# Mutating a Minibinder Against the SpoIIAA-like Protein from Thermomonas

The target is the SpoIIAA-like protein from Thermomonas, and the binder is a small helical protein.

Target sequence: MRAWNEQGDRYRLLFEFQPPLLSVRLQGQVGPEENLAVTTEYWRKIARAVTEAGAAQLLVLDEMPGEVMTDAELERFFDSLAGLGLENVQIAYVEARVDQIPRIEYAQVLAQERGYRVRTFGTEAEAMLWLRYGQV

Starting binder sequence: SPDEDENRELIMRFLLALLQNSRGYSYGNPDAAESREQILALYDSLVDAEDDGQFPLPPEDRALFAEVVDSYERKREGFDADFARRAAARRRRQ

Every structure and outcome below is computed, not measured, so real experiments could tell a different story.

## Step 1: Positions 15 and 61

What happens to affinity for the target when L to M at position 15 and D to Q at position 61 are introduced into the binder together? Predicted affinity falls by a large margin, and the starting design remains the working design. In that design, L15 on helix 1 rests against the target's L129, while D61 on helix 3 forms a salt bridge with R132 and both hydrogen-bonds and packs against Y133. The double mutant has no reliable predicted placement, so its new contacts cannot be read. Glutamine has no charge to offer R132, which may contribute, but the pair hides each mutation's share.

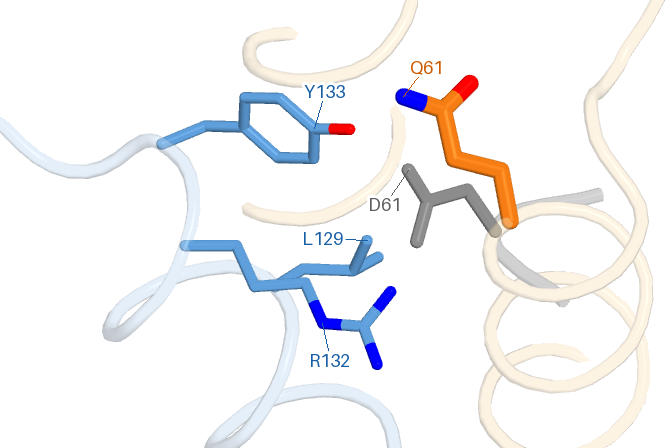
The D61Q mutation laid onto the earlier design's pose, with the old side chain in gray, the new one in orange and the target's L129, R132 and Y133 in blue. These views use one predicted model apiece and draw its polar contacts as dashes; the text follows the consensus of the predictions, so the two can differ.

## Step 2: Positions 15 and 25

Could L to R at position 15, combined with Y to E at position 25, cost the binder some of its grip on the target? Yes, the predicted grip loosens greatly, and the working design stays unchanged. L15 packs on the target's L129, whereas Y25, also on helix 1, has no steady target contact to lose. The model cannot settle on where the variant sits. A likely factor is the charged arginine replacing a greasy side chain beside a greasy leucine, though Y25E could also matter.

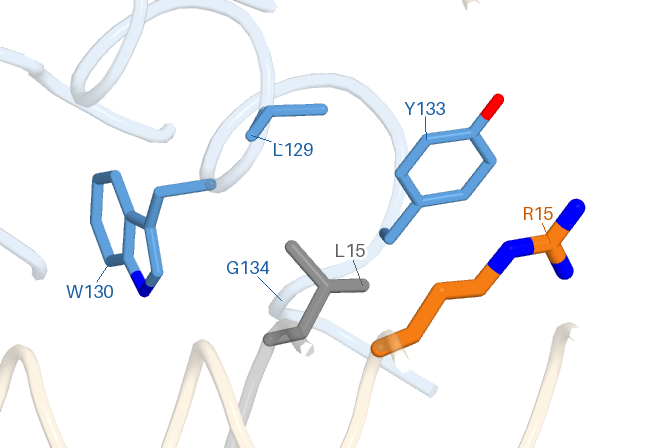
The L15R mutation, drawn with the target's L129, W130, Y133 and G134.

## Step 3: Positions 11 and 27

Give me a call on I to Y at position 11 with Y to H at position 27: keep, cut, or indifferent? Cut; predicted binding worsens, and the working design carries on as it was. Both residues are on helix 1. I11 packs on the target's Y133, while Y27 makes no steady contact in this design. With the mutations in place, the predicted pose is too uncertain to interpret. Tyrosine is much bulkier than isoleucine and may crowd the space by Y133, but the two changes are not separated.

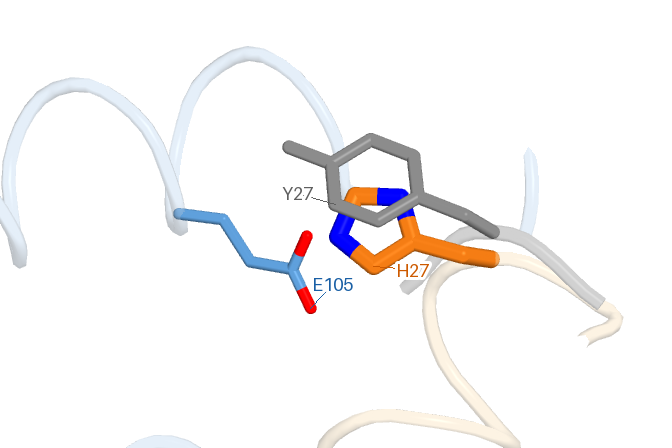
The Y27H mutation, drawn with the target's E105.

## Step 4: Position 67

I need a binder at least as good as the working design. Does the variant with E to A at position 67 clear that bar? No, it is predicted to fall short, so E67 stays. This helix 3 residue lies against the target's A125, and no salt bridge is seen for it. The mutant's pose is not dependable, so its contacts are unknown. Because this mutation is tested alone, the loss belongs to it. Alanine's much shorter side chain probably covers less of A125.

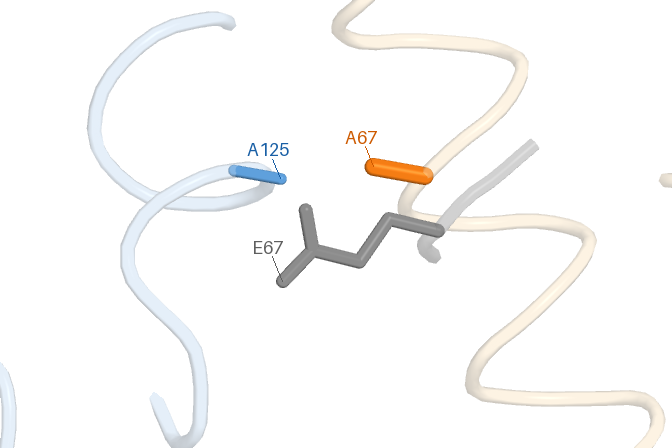
The E67A mutation, drawn with the target's A125.

## Step 5: Positions 15 and 64

What happens to affinity for the target when the binder takes L to V at position 15 and L to T at position 64? Predicted affinity falls, and the working design is kept. L15 contacts the target's L129 from helix 1; L64, on helix 3, covers A125, M128 and L129. No trustworthy arrangement emerges for the variant. Both replacements are smaller, and threonine is also more polar, so the greasy contact has probably shrunk. Which mutation does more harm is unresolved.

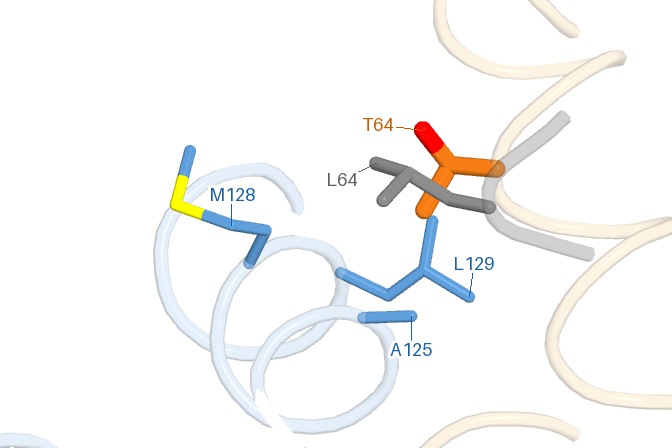
The L64T mutation, drawn with the target's A125, M128 and L129.

## Step 6: Positions 14 and 61

Could F to L at position 14, together with D to E at position 61, cost the binder some of its grip on the target? Yes, the grip is predicted to loosen, and neither mutation is carried forward. F14 on helix 1 has no steady target contact, while D61 holds R132 through a salt bridge and Y133 through packing and a hydrogen bond. The variant's placement is unclear. Glutamate keeps the negative charge but is longer, so the fit around R132 and Y133 may suffer; F14L could equally be involved.

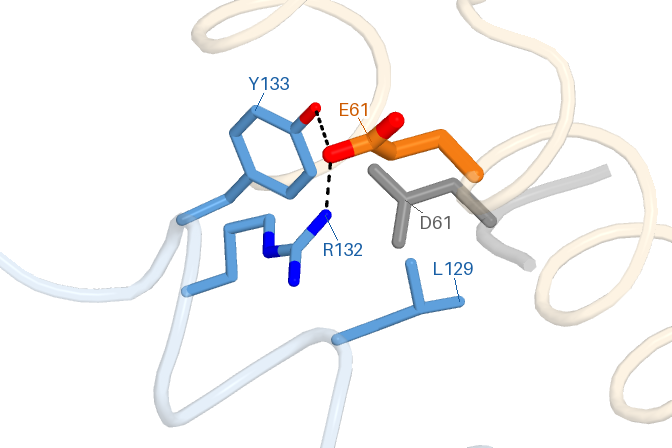
The D61E mutation, drawn with the target's L129, R132 and Y133.

## Step 7: Positions 61 and 64

Give me a call on D to I at position 61 with L to Q at position 64: keep, cut, or indifferent? Cut; predicted binding worsens badly, and the working design is untouched. The pair swaps characters at neighboring sites on helix 3: the acid that pairs with the target's R132 becomes greasy, and the leucine on A125, M128 and L129 becomes polar. The model gives no firm pose. Both changes look mismatched to those surroundings, but their separate costs remain unknown.

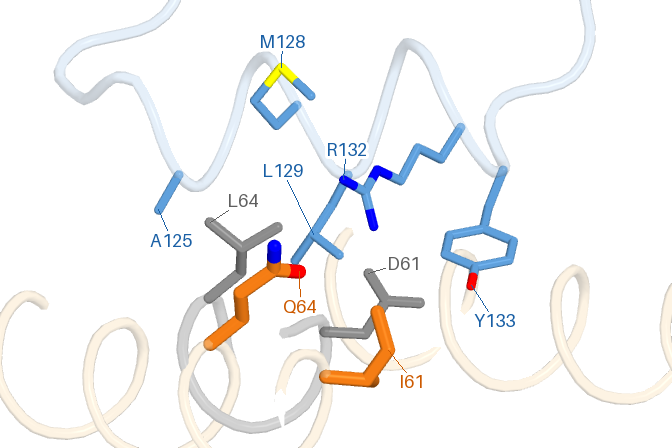
The L64Q and D61I mutations laid onto the earlier design's pose, with the target's A125, M128, L129, R132 and Y133.

## Step 8: Positions 16 and 26

I need a binder at least as good as the working design. Does the variant with L to D at position 16 and S to A at position 26 clear that bar? Yes, it is predicted to surpass it, and it becomes the new working design. Neither helix 1 residue had a steady contact before. Now D16 forms a salt bridge with the target's R119, and A26 packs on I101. The pose also shifts: M12 reaches W130, L15 reaches E126, and R23 reaches E105. Opposite charges at D16 and R119 plausibly help, but the credit is shared between the mutations.

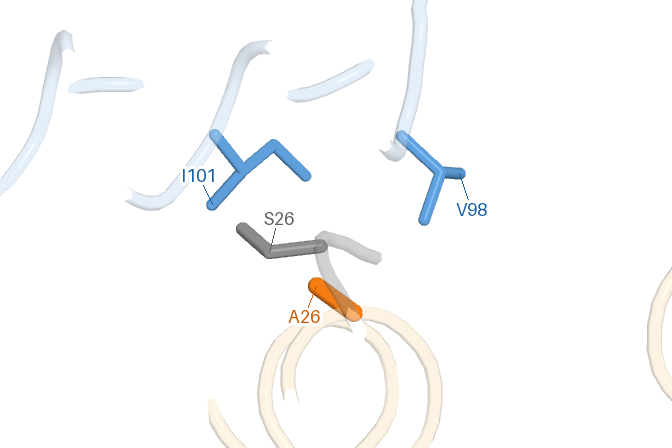
The S26A mutation, with the old binder laid onto the new pose and the target's V98 and I101 drawn.

## Step 9: Positions 11 and 65

What happens to affinity for the target when I to V at position 11 and F to L at position 65 go in together? Predicted affinity rises by a large margin, and both mutations enter the working design. The direct contacts look familiar: V11 still packs on the target's Y133, and L65 still packs on L129. Elsewhere, E60 gains a salt bridge with R132, while F55 loses its contact with Y133. Both new side chains are smaller yet still greasy, which may ease the fit. The contacts alone do not account for so large a gain, nor do they divide it.

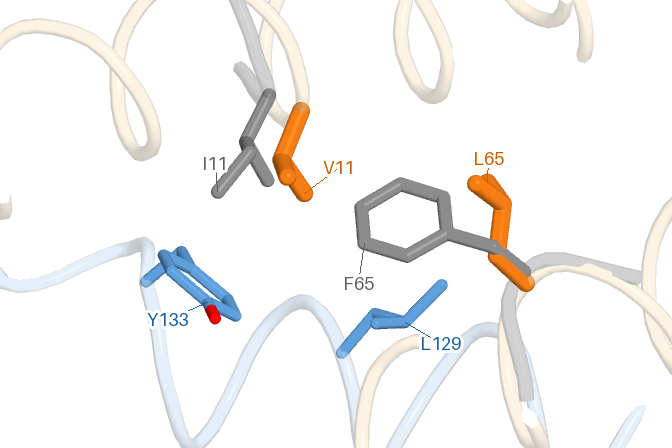
The I11V and F65L mutations, drawn with the target's L129 and Y133.

## Step 10: Positions 27 and 67

Could Y to R at position 27, alongside E to D at position 67, cost the binder some of its grip on the target? Yes, the predicted grip loosens, and the working design holds its place. Here Y27 packs on the target's P102 and hydrogen-bonds to E105. R27 swaps these for a salt bridge with E105, and the shorter D67 has only a faint contact with A125. M12, L19 and V68 gain contacts with Y133, F121 and L129 respectively. The new charge pairing apparently does not repay the packing lost at the two sites.

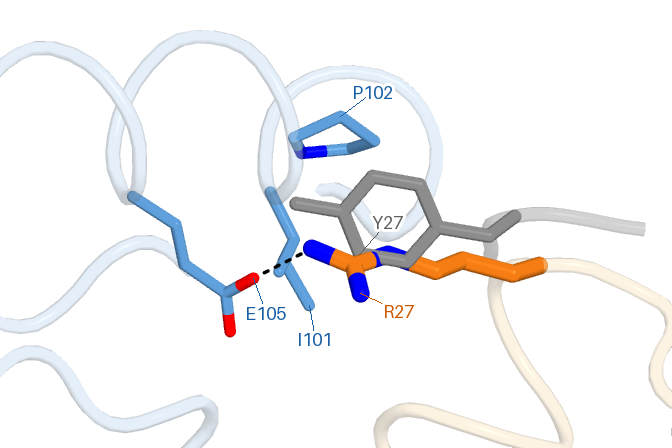
The Y27R mutation, drawn with the target's I101, P102 and E105.

## Step 11: Position 61

Give me a call on D to Q at position 61, this time alone: keep, cut, or indifferent? Cut; predicted binding worsens greatly, and D61 stays. The pose is readable here. Q61 still packs on the target's R132 and Y133 and still hydrogen-bonds to Y133, and F14 even gains a contact with L129. What disappears is the salt bridge with R132. Losing the negative charge is therefore the likeliest reason for the drop.

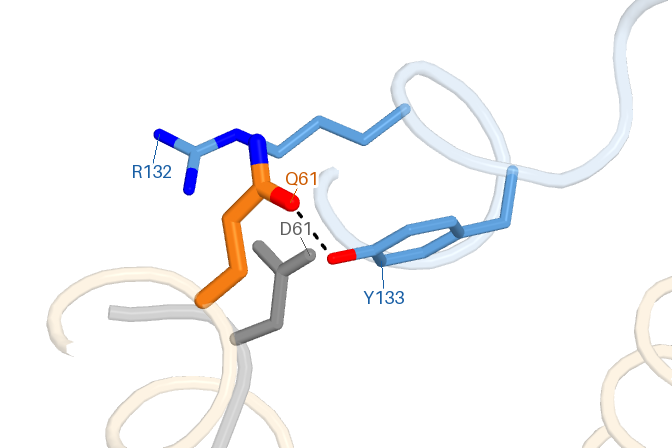
The D61Q mutation, drawn with the target's R132 and Y133.

## Step 12: Positions 15 and 27

I need a binder at least as good as the working design. Does the variant with L to I at position 15 and Y to W at position 27 clear that bar? No, it is predicted to fall short, and both original residues remain. I15 keeps the target's L129 and W130 but trades E126 for F121. W27 keeps both the packing on P102 and the hydrogen bond to E105. With so little changed, the contacts offer no clear explanation and cannot say which mutation hurts.

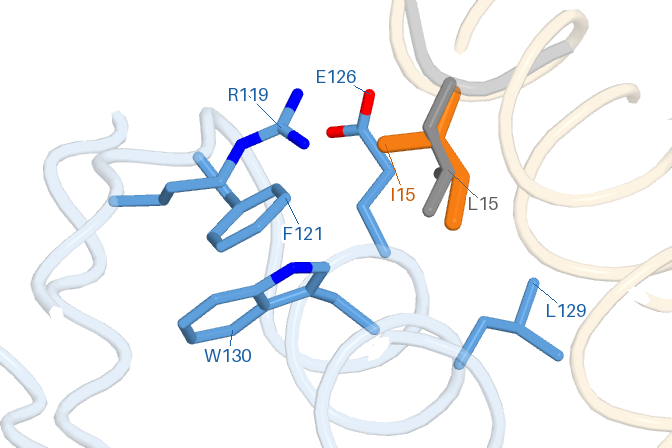
The L15I mutation, drawn with the target's R119, F121, E126, L129 and W130.

## Step 13: Position 81

What happens to affinity for the target when A to V at position 81 is introduced into the binder? Predicted affinity falls, and the working design keeps its alanine. This helix 3 residue has no steady target contact before or after the mutation. The interface therefore does not explain the loss; an effect within the binder itself is possible, but nothing here shows it.

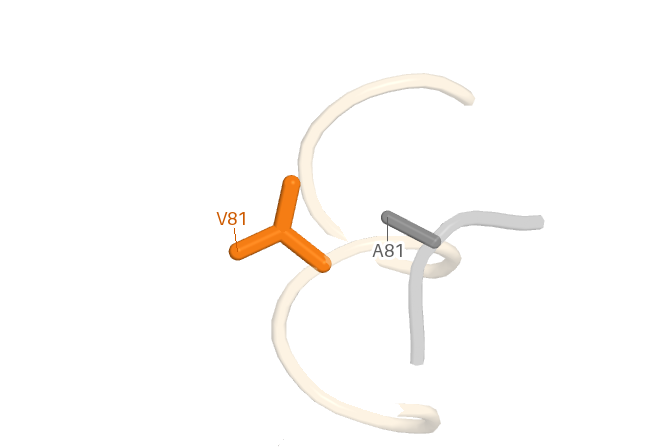
The A81V mutation, with no target residue close enough to be drawn.

## Step 14: Positions 19 and 61

Could L to E at position 19, paired with D to W at position 61, cost the binder some of its grip on the target? Yes, the grip is predicted to loosen, and the pair is dropped. L19 only grazes the target's E105 and R119. E19 makes a salt bridge with R119 but also brings its negative charge near that of E105. W61 packs on L129 and Y133, yet gives up the salt bridge with R132 and the hydrogen bond to Y133. V11 and L15 pick up L129 and F121. The lost charge at position 61 is a plausible cause, though E19 may contribute.

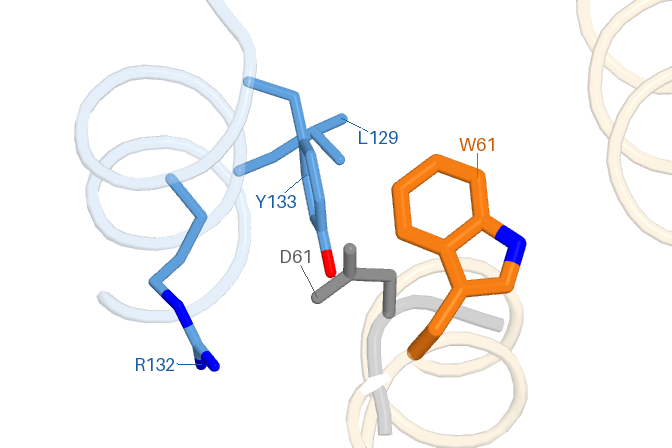
The D61W mutation, drawn with the target's L129, R132 and Y133.

## Step 15: Position 18

Give me a call on L to I at position 18: keep, cut, or indifferent? Keep; predicted binding improves, and I18 joins the working design. On helix 1, the residue packs on the target's E126 both before and after. Leucine and isoleucine are equal in size and differ only in branching, so a subtle matter of shape is possible. The listed contacts do not reveal the reason.

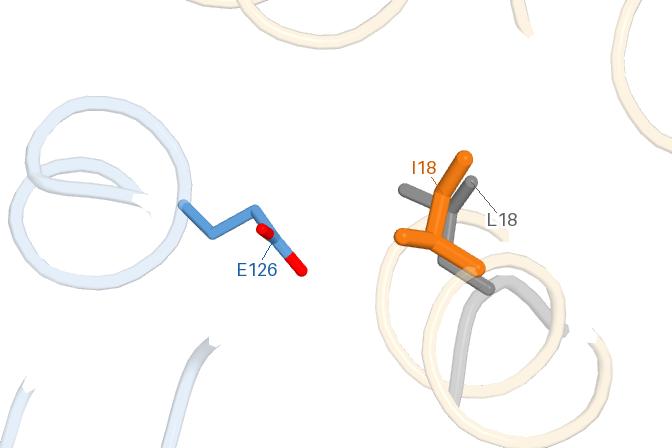
The L18I mutation, drawn with the target's E126.

## Step 16: Position 22

I need a binder at least as good as the working design. Does the variant with S to R at position 22 clear that bar? It roughly matches it in the prediction, with no real gain, so the working design keeps S22. The serine, on helix 1, makes only slight contact with the target's V98 and I101. R22 packs on I101 and G122 and adds a salt bridge with E126. Those extra contacts may be offset by the cost of pinning down a long, flexible side chain.

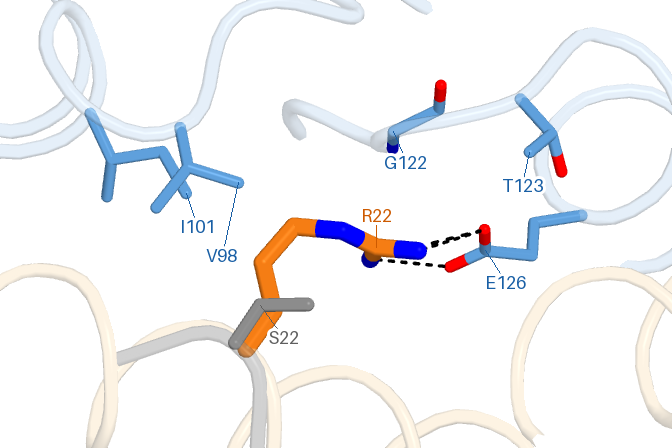
The S22R mutation, drawn with the target's V98, I101, G122, T123 and E126.

## The Final Design

The best design overall is the one from step 15, carrying L16D, S26A, I11V, F65L and L18I. It is predicted to bind far better than the starting design.

Final binder sequence: SPDEDENRELVMRFLDAILQNSRGYAYGNPDAAESREQILALYDSLVDAEDDGQFPLPPEDRALLAEVVDSYERKREGFDADFARRAAARRRRQ

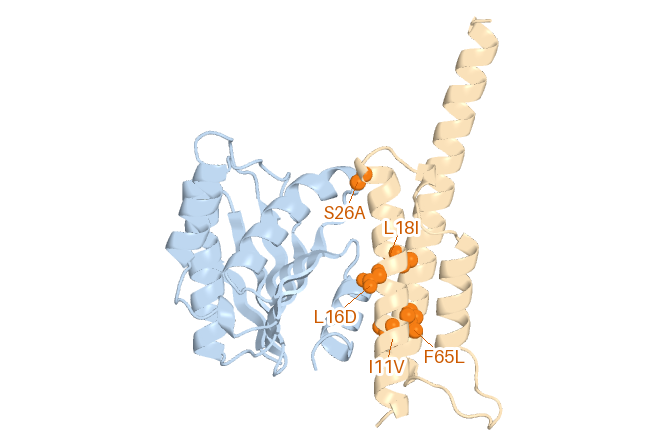
The whole final complex, with the target in pale blue, the binder in pale orange and the side chains that differ from the start as orange spheres.

## What This Target Wants from a Binder

The predictions favor two binder helices working together. On helix 3, position 61 wants aspartate, which answers the target's R132 and Y133. Losing its charge is costly even when Q is tested alone, and E, I and W also do worse, though always with a partner mutation. Position 64 favors leucine over the more polar T or Q against A125, M128 and L129, again judged only in pairs. Position 67 favors glutamate: alanine alone is worse, and aspartate does no better in company.

On helix 1, leucine at position 15 suits the greasy ground around L129 and W130; M, R, V and I all accompany losses, but never alone. Y27 is likewise best left in place beside P102 and E105. Valine at 11 and leucine at 65 are favored as a pair, as are aspartate at 16, facing R119, and alanine at 26, near I101. Isoleucine at 18 is favored on its own evidence.

What to avoid, on these predictions, is removing the charge at 61, trimming E67, or putting polar groups where leucine covers the target's greasy patch. Nor should new contacts be trusted by themselves: R22 gains several without a predicted benefit, and A81V does harm without touching the target at all.